Side-chain swaps in a minibinder for a pentapeptide repeat protein

Our target is a pentapeptide repeat-containing protein from Flavobacteriaceae.

Target sequence: MSDTFWIEQEFTKQDYSQTKLPKGDYENCRFVDCLFSKGFLDNQNFVECTFEGCDLTNTNISHTIFNDVTFERCKMVGLQFETCDQLLMSFKFVGCNLSVASFSGLNIPRTQFQDCKMHQVDFTETNLKQAKFSNCNLDNAIFENTDLEQADLVSAFNFNIDPSLNRTKKAKFSKDGLIGLLKKYDIVVT

Starting binder: MEISEARELLRKFFKAAQKLYGTSSKEEKFAVLREFLKEFEEAAENNPAARKFAKQLREYIKDNEQ

This is the structural model for those sequences.
């Protein structure tokens, strides 16, 4: 089975919800305003690619390689990133809706999330050492056995992180955000 | 337009890695990865992209080989 190489190509306003993106190696490609929702992006290789304004809701991403990929203003509800190939996995999220997505068990230190909606995102057993959550809504995000050593959560909000169940050594929090470490005690702060 | 040495090496790498999926032992997989790391490190001396990828691959092997 032969694969096709796509280099420095742009895919704009394509509907891949019913038609599968051709299997191939995508290098330095841009996907702009594409529809993938409930479709297939499994078994693909993306290197230095950008997804901008795409709808990836409940897209099958199993066994896909994401290396140095940027997602900008994407709808990524329900994505199961733990099903991806972890070979050189690296990505950045800017202005994305990652609600109900899962990163469970992944080794993704230094990952950047900027301006993201992350309601009910699953970070169970995730290595997020030195990760940064800039202006991210972590409402009901799951942090259990999560490594947040040296992570930056200064501008993150609505999180509930139990320090006894997570590694928070040298993690950065704002003073206003400290209540997010005490949620299990059901205290009132005014 | 000539494709840089680093880009050609990256394609060779991902093609080889894709063939390892589901068919190779952990030991065989990491042996192939270490061979590619050597190639990227040799290219890294004169190629910033190769240097970046060598660092990524080195860290991946360290984190996943146990």
């Amino acid at each position: 089975m032969s694969d096709t190489f796509w280099i420095e190509q742009e895919f704009t306003k394509q509907d891949y919800s019913q038609t599968k993106l051709p299997k191939g190696d995508y290098e330095n490609c841009r996907f702009v305003d594409c529809l993938f929702s409930k479709g297939f992006l499994d078994n693909q290789n993306f290197v230095e690619c950008t997804f901008e304004g795409c709808d990836l809701t409940n897209t099958n991403i199993s066994h896909t390689i994401f290396n140095d990929v940027t997602f900008e203003r994407c709808k990524m509800v329900g994505l199961q990133f733990e099903t991806c190939d972890q070979l050189l996995m690296s990505f950045k999220f800017v202005g994305c809706n990652l609600s109900v997505a899962s990163f469970s068990g992944l080794n993704i230190p230094r990952t950047q999330f900027q301006d993201c909606k992350m309601h009910q995102v699953d970070f169970t057993e995730t290595n997020l050492k030195q990760a940064k959550f800039s202006n991210c809504n972590l409402d009901n995000a799951i942090f259990e056995n999560t490594d947040l050593e040296q992570a930056d959560l200064v501008s993150a909000f609505n999180f509930n992180i139990d320090p006894s169940l997570n590694r928070t050594k040298k993690a950065k929090f704002s003073k206003d955000g400290l209540i997010g470490l005490l949620k299990k005690y059901d205290i009132v702060v005014t | 337009m000539e494709i840089s040495e680093a880009r050609e090496l990256l394609r060779k790498f991902f093609k080889a890695a894709q063939k390892l999926y589901g068919t190779s032992s952990k030991e065989e997989k990491f042996a192939v990865l270490r061979e590619f790391l050597k190639e990227f490190e040799e290219a890294a001396e004169n190629n910033p992209a190769a240097r970046k990828f060598a660092k990524q691959l080195r860290e991946y092997i360290k984190d996943n080989e146990q």

Every structure and binding outcome here is a computer prediction, not a measurement.

We begin with tyrosine in place of Arg7, in the binder's first helix. Predicted affinity rises sharply. The model cannot place the starting binder with confidence, but Tyr7 settles against the target's Glu27, Val47 and Glu48 and hydrogen-bonds to Glu48. Its ring probably suits this mixed patch by covering the valine while offering a hydroxyl to the acid. This design becomes the template, the best so far, on which we build and against which we compare.

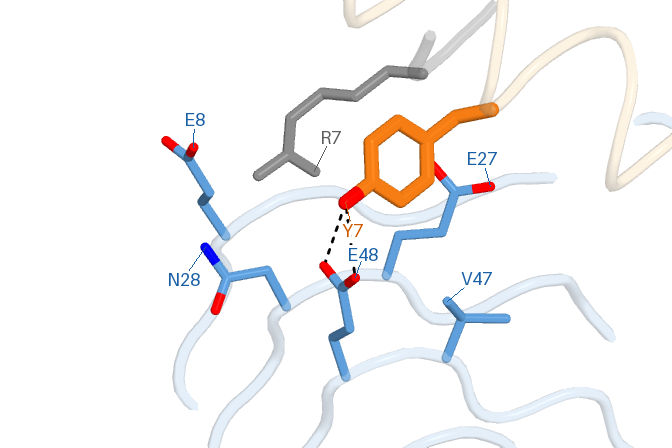
Tyrosine (orange) in place of Arg7 (gray), with the target's Glu27, Val47 and Glu48 in blue. The close-ups each come from a single predicted structure, whose polar contacts are dashed; the text counts only contacts that most of the models share.

In the second step, valine replaces Arg11 and isoleucine replaces Phe14, both in the first helix. The pair is predicted to be very harmful, and the binder no longer has a reliable placement. In the template, Arg11 lies against the target's Phe5, Asp25 and Glu27, forming a salt bridge with Glu27, while Phe14 covers the target's Ile65, Leu87 and Leu88. The swaps remove a charge and an aromatic ring together, so we cannot divide the blame.

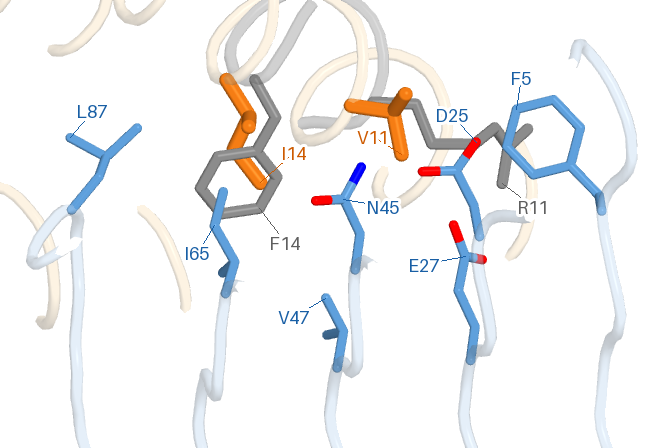
Valine in place of Arg11 and isoleucine in place of Phe14, with target residues including Asp25, Glu27, Ile65 and Leu87.

Next comes lysine in place of Ile3, in the first helix, with tyrosine in place of Asp63, in the third. This binder is far more likely to bind, by the model. Neither residue at position 3 keeps a lasting hold on the target. Asp63 only grazes the target's Asn107 and Pro109, whereas Tyr63 rests against Asn107. Elsewhere, the binder's Phe14 picks up the target's Asn45 and Val47, and its Gln56 gains a hydrogen bond to the target's Asp68. The contacts point toward the tyrosine, though this step does not isolate it. Both swaps enter the template.

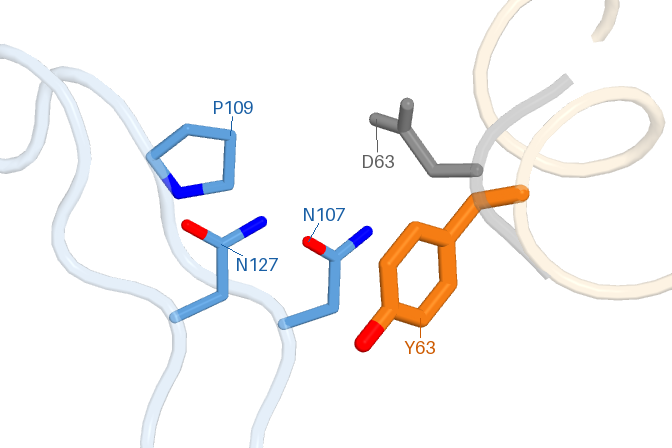
Tyrosine in place of Asp63, beside the target's Asn107, Pro109 and Asn127.

Now we put isoleucine in place of Gln18, proline in place of Ser25 and glutamate in place of Lys62. Predicted affinity falls steeply, and the docking becomes uncertain. Of the original residues, only Gln18, in the first helix, has a consistent contact, a hydrogen bond to the target's Asn45 that isoleucine's side chain cannot make. That is a plausible cause, although the loop proline and the charge reversal in the third helix could also disturb the binder.

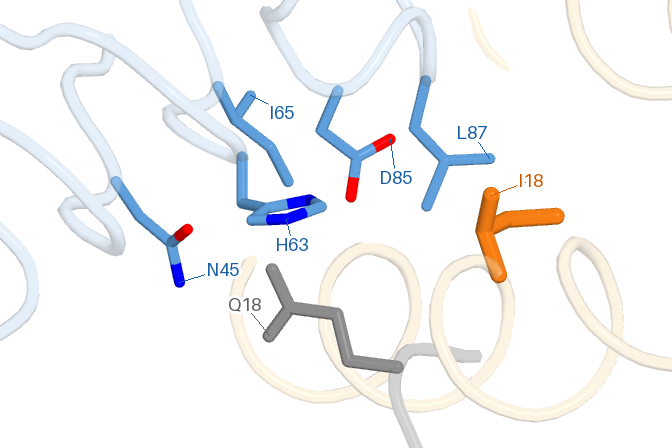
Isoleucine in place of Gln18, laid onto the template's pose near the target's Asn45, His63 and Ile65.

The fifth step brings tyrosine in place of Lys19, in the first helix, and lysine in place of Arg51, in the third. By the model, binding becomes much less likely. Neither position engages the target consistently, before or after, yet the binder's Phe14 loses touch with the target's Asn45 and Val47. The effect seems indirect, and the contacts do not tell us how it arises.

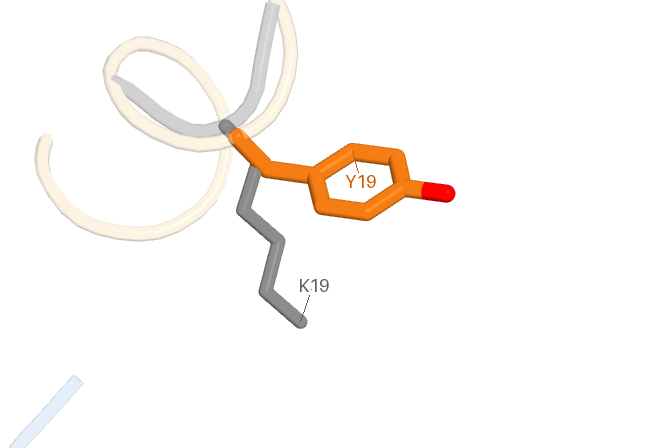
Tyrosine in place of Lys19, with no target residue near enough to draw.

What about leucine in place of Gln18, on its own? It is predicted to be very harmful, leaving the model unsure where the binder sits. Leucine is comfortable in a helix, but like isoleucine it lacks the amide that hydrogen-bonds to the target's Asn45. We can infer that a polar tip matters here, and that losing it could be enough to explain the fourth step.

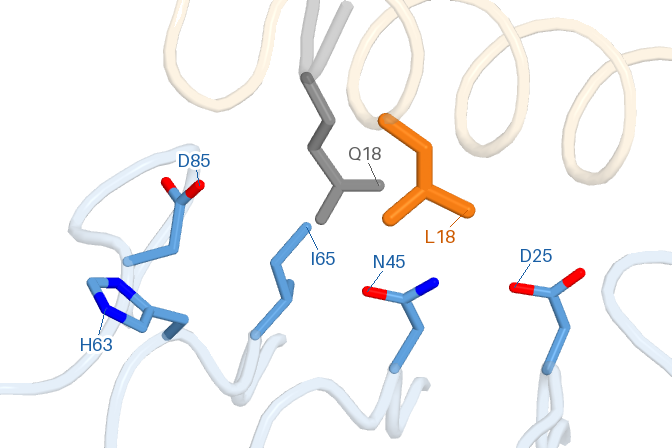
Leucine in place of Gln18, near the target's Asn45, His63 and Ile65.

Moving to the third helix, we take tryptophan in place of Glu59 and serine in place of Tyr63. Predicted affinity falls a long way. Glu59 forms a salt bridge with the target's Arg110, which the uncharged tryptophan merely brushes. Serine, much smaller than tyrosine, scarcely reaches the target's Asn107. Both positions loosen their hold, and either could contribute.

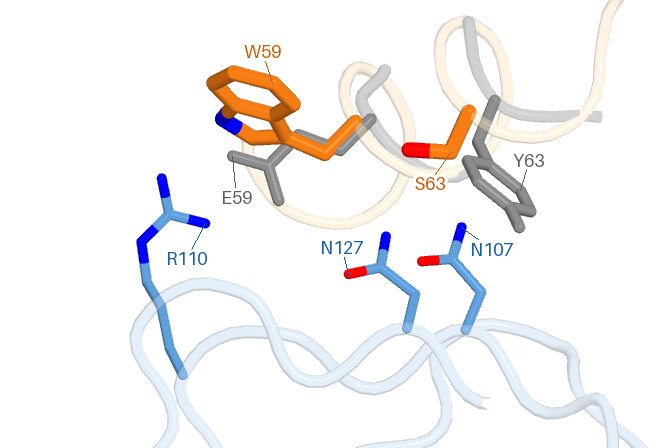
Tryptophan in place of Glu59 and serine in place of Tyr63, with the target's Asn107, Arg110 and Asn127.

In the same helix, valine in place of Leu57 is predicted to be harmless, with no real gain either. Both side chains lean on the target's Leu88. The binder's Phe13 and Ala17 gain contact with the target's Leu87, and its Tyr60 with Leu88, while its Gln56 loses the hydrogen bond to Asp68. A smaller hydrophobic residue apparently serves about as well. The template keeps leucine.

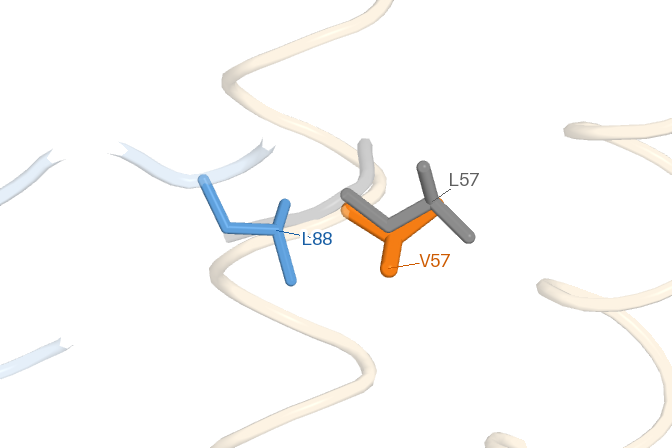
Valine in place of Leu57, next to the target's Leu88.

Back in the first helix, we try tyrosine in place of Arg11. The binder is less likely to bind, by the model. Tyrosine still lies against the target's Phe5 and Asp25, but the salt bridge to Glu27 becomes a neutral hydrogen bond. The binder's Phe14 also lets go of the target's Asn45, and new contacts with the target's Leu87, Leu88 and Pro109 do not compensate. This acidic patch seems to prefer a positive charge.

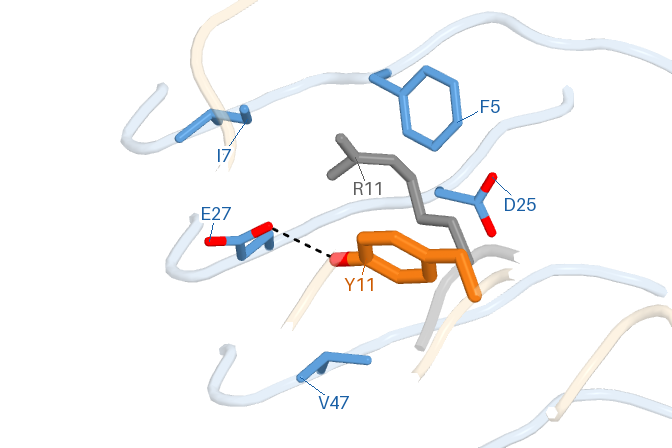
Tyrosine in place of Arg11, among the target's Phe5, Asp25 and Glu27.

The tenth step combines phenylalanine in place of Leu10, leucine in place of Phe14 and asparagine in place of Gln56. Predicted affinity falls heavily. Position 10 still meets the target's Val47, but Leu14 trades that valine for Leu87, and the shorter Asn56 keeps the hydrogen bond to the target's Asp68 while missing the one to Asn67. The whole binder shifts. Its Tyr7 leaves the target's Val47 and Glu48 for Ile7 and Glu8, and its Lys3 pairs with Glu8 too. Reshaping this surface seems to pull the tyrosine from a better site, though no single swap can be blamed.

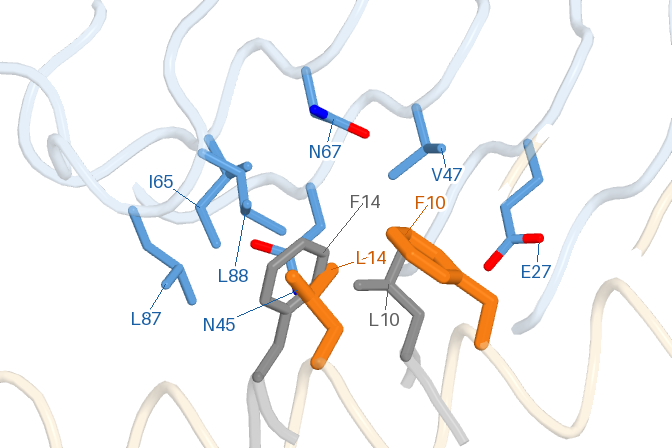
Phenylalanine in place of Leu10 and leucine in place of Phe14, with target residues including Asn45, Val47, Ile65 and Leu87.

In the loop after the first helix, we put aspartate in place of Tyr21. Predicted affinity stays about level. The tyrosine only skims the target's Asp85 and Leu87, so there is little to lose. The aspartate brings a negative charge close to Asp85, but any repulsion costs little, perhaps because a loop can give way. The template is unchanged.

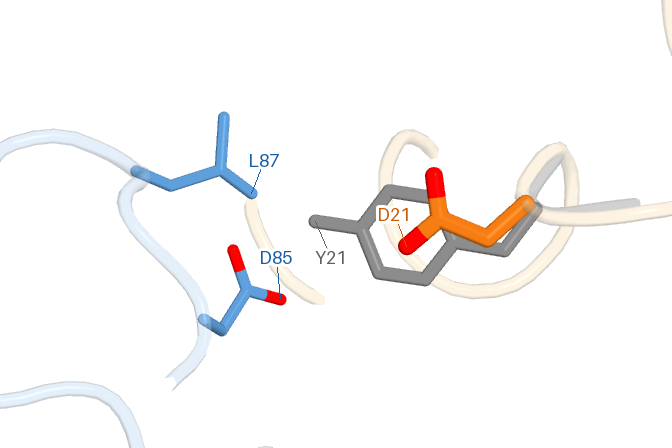
Aspartate in place of Tyr21, near the target's Asp85 and Leu87.

Here is serine in place of Tyr63 again, this time alone. The swap is predicted to be harmful. Serine hydrogen-bonds to the target's Asn107 but lacks the ring's broad contact. Farther off, the binder's Arg11 fits less closely against the target's Glu27, and its Phe14 loses Asn45 and Val47. The ring may therefore help seat the whole binder. Since the seventh step costs more, replacing Glu59 probably adds harm of its own there.

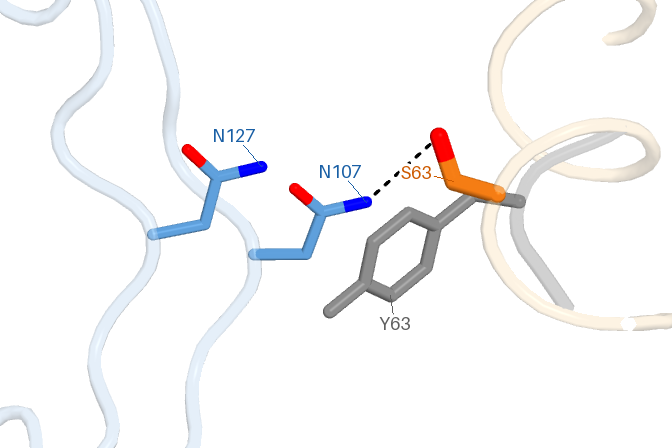
Serine in place of Tyr63, beside the target's Asn107 and Asn127.

With glutamate in place of Leu57, binding is far less likely, by the model, and no dependable arrangement emerges. Leucine and valine both give the target's Leu88 a nonpolar partner. Glutamate would put a charge against that greasy side chain, where shedding water is costly, which probably explains the difference.

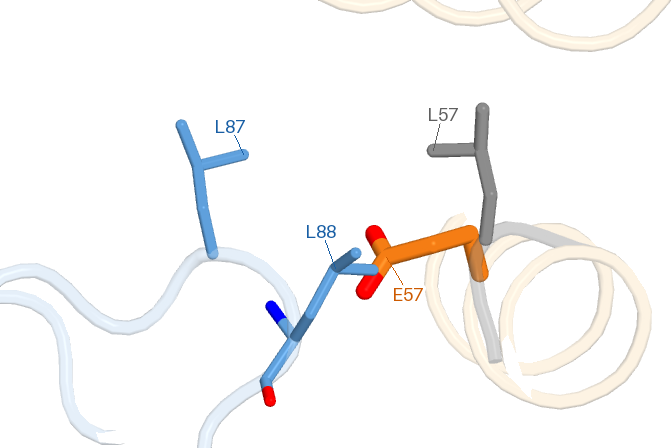
Glutamate in place of Leu57, laid onto the template's pose by the target's Leu87 and Leu88.

Next, the first helix receives methionine in place of Arg11, proline in place of Phe13 and valine in place of Phe14. Together they are predicted to be very harmful, and the model cannot settle on a complex. Methionine cannot form the salt bridge to the target's Glu27. Gone too are the ring of Phe13, which touches the target's Leu88, and that of Phe14, which spans Asn45, Val47 and Ile65. Proline may also kink the helix, so several causes are possible.

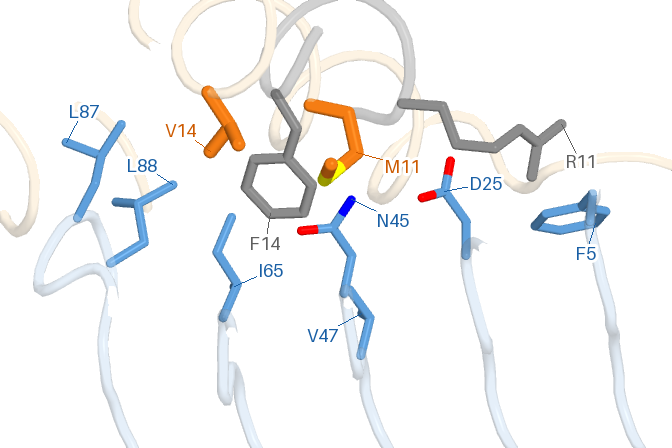
Methionine in place of Arg11 and valine in place of Phe14, with target residues including Phe5, Asp25, Val47 and Ile65.

We then take glutamate in place of Tyr7, tyrosine in place of Arg11 and asparagine in place of Glu59. Predicted affinity falls drastically, and the binder's position is again uncertain. Glu7 would face the target's acidic Glu27 and Glu48, with no ring to cover Val47. The other swaps remove the salt bridges to the target's Glu27 and Arg110. Tyr11 alone does less damage, so one or both of its companions probably add to the loss.

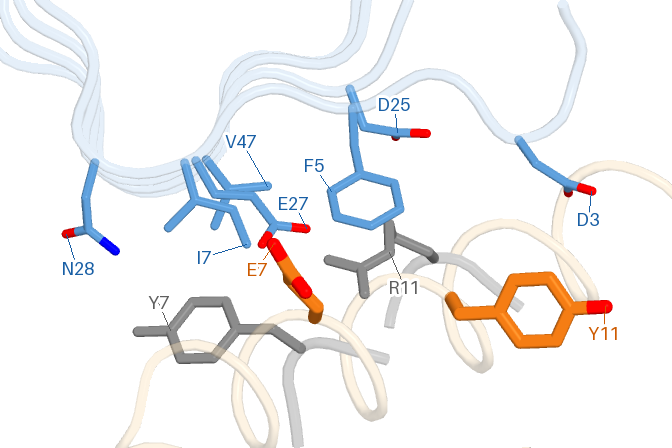
Glutamate in place of Tyr7 and tyrosine in place of Arg11, laid onto the template's pose near the target's Phe5, Asp25, Glu27 and Val47.

Now consider serine in place of Met1, arginine in place of Tyr21 and glycine in place of Ala44. The combination is predicted to be helpful. Position 1, at the binder's tip, and position 44, in its second helix, make no lasting contact before or after. Where tyrosine only skims the surface, Arg21 lies against the target's His63 and forms a salt bridge with Asp85. The binder's Lys3 also pairs with the target's Glu48, and its Phe53 meets Val47. Arginine's reach and charge offer the likeliest explanation, though it is not tested alone. All three swaps enter the template.

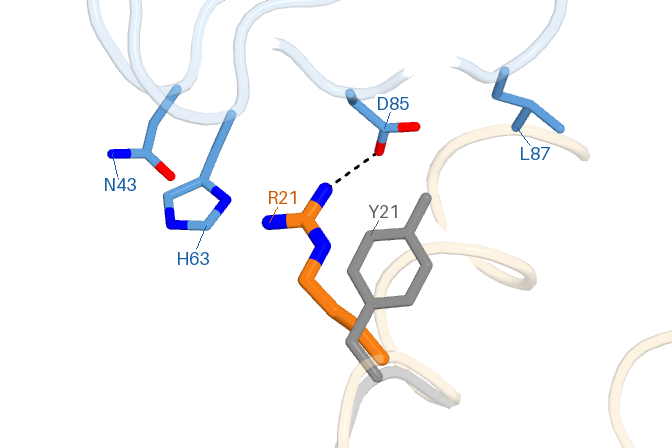
Arginine in place of Tyr21, with the target's Asn43, His63, Asp85 and Leu87.

That template is the best design overall, carrying Ser1, Lys3, Tyr7, Arg21, Gly44 and Tyr63. The model is confident in its interface and finds it far more likely to bind than the starting design.

Final binder: SEKSEAYELLRKFFKAAQKLRGTSSKEEKFAVLREFLKEFEEAGENNPAARKFAKQLREYIKYNEQ

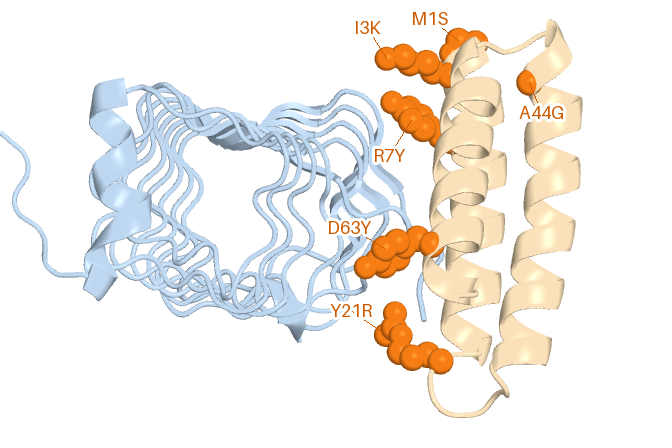
The final complex, with the target in pale blue, the binder in pale orange and the side chains that differ from the start as orange spheres.

So what does this target want? The predictions favor a nonpolar center, with the binder's Leu10, Phe13, Phe14, Phe53, Leu57 and Tyr60 covering the target's Val47, Ile65, Leu87 and Leu88. Position 57 tolerates valine, while every design that shrinks Phe14 fares much worse, always alongside other swaps. They also favor tyrosine at binder position 7, against the target's Glu27, Val47 and Glu48, and at 63, against Asn107.

Around that center, they favor matched charges. The binder's Arg11 pairs with the target's Glu27, its Glu59 with Arg110 and, with less direct evidence of benefit, its Arg21 with Asp85. Binder lysines 3, 15 and 52 meet further target acids, and Gln56 hydrogen-bonds to the target's Asn67 and Asp68. Glutamine is also favored at binder position 18, although its bond to Asn45 is not among the final contacts.

The predictions argue against a hydrophobic residue at 18, an acid at 57 and probably at 7, an uncharged residue at 11 and a small one at 63. They also caution against assuming that positions away from the target are free to change.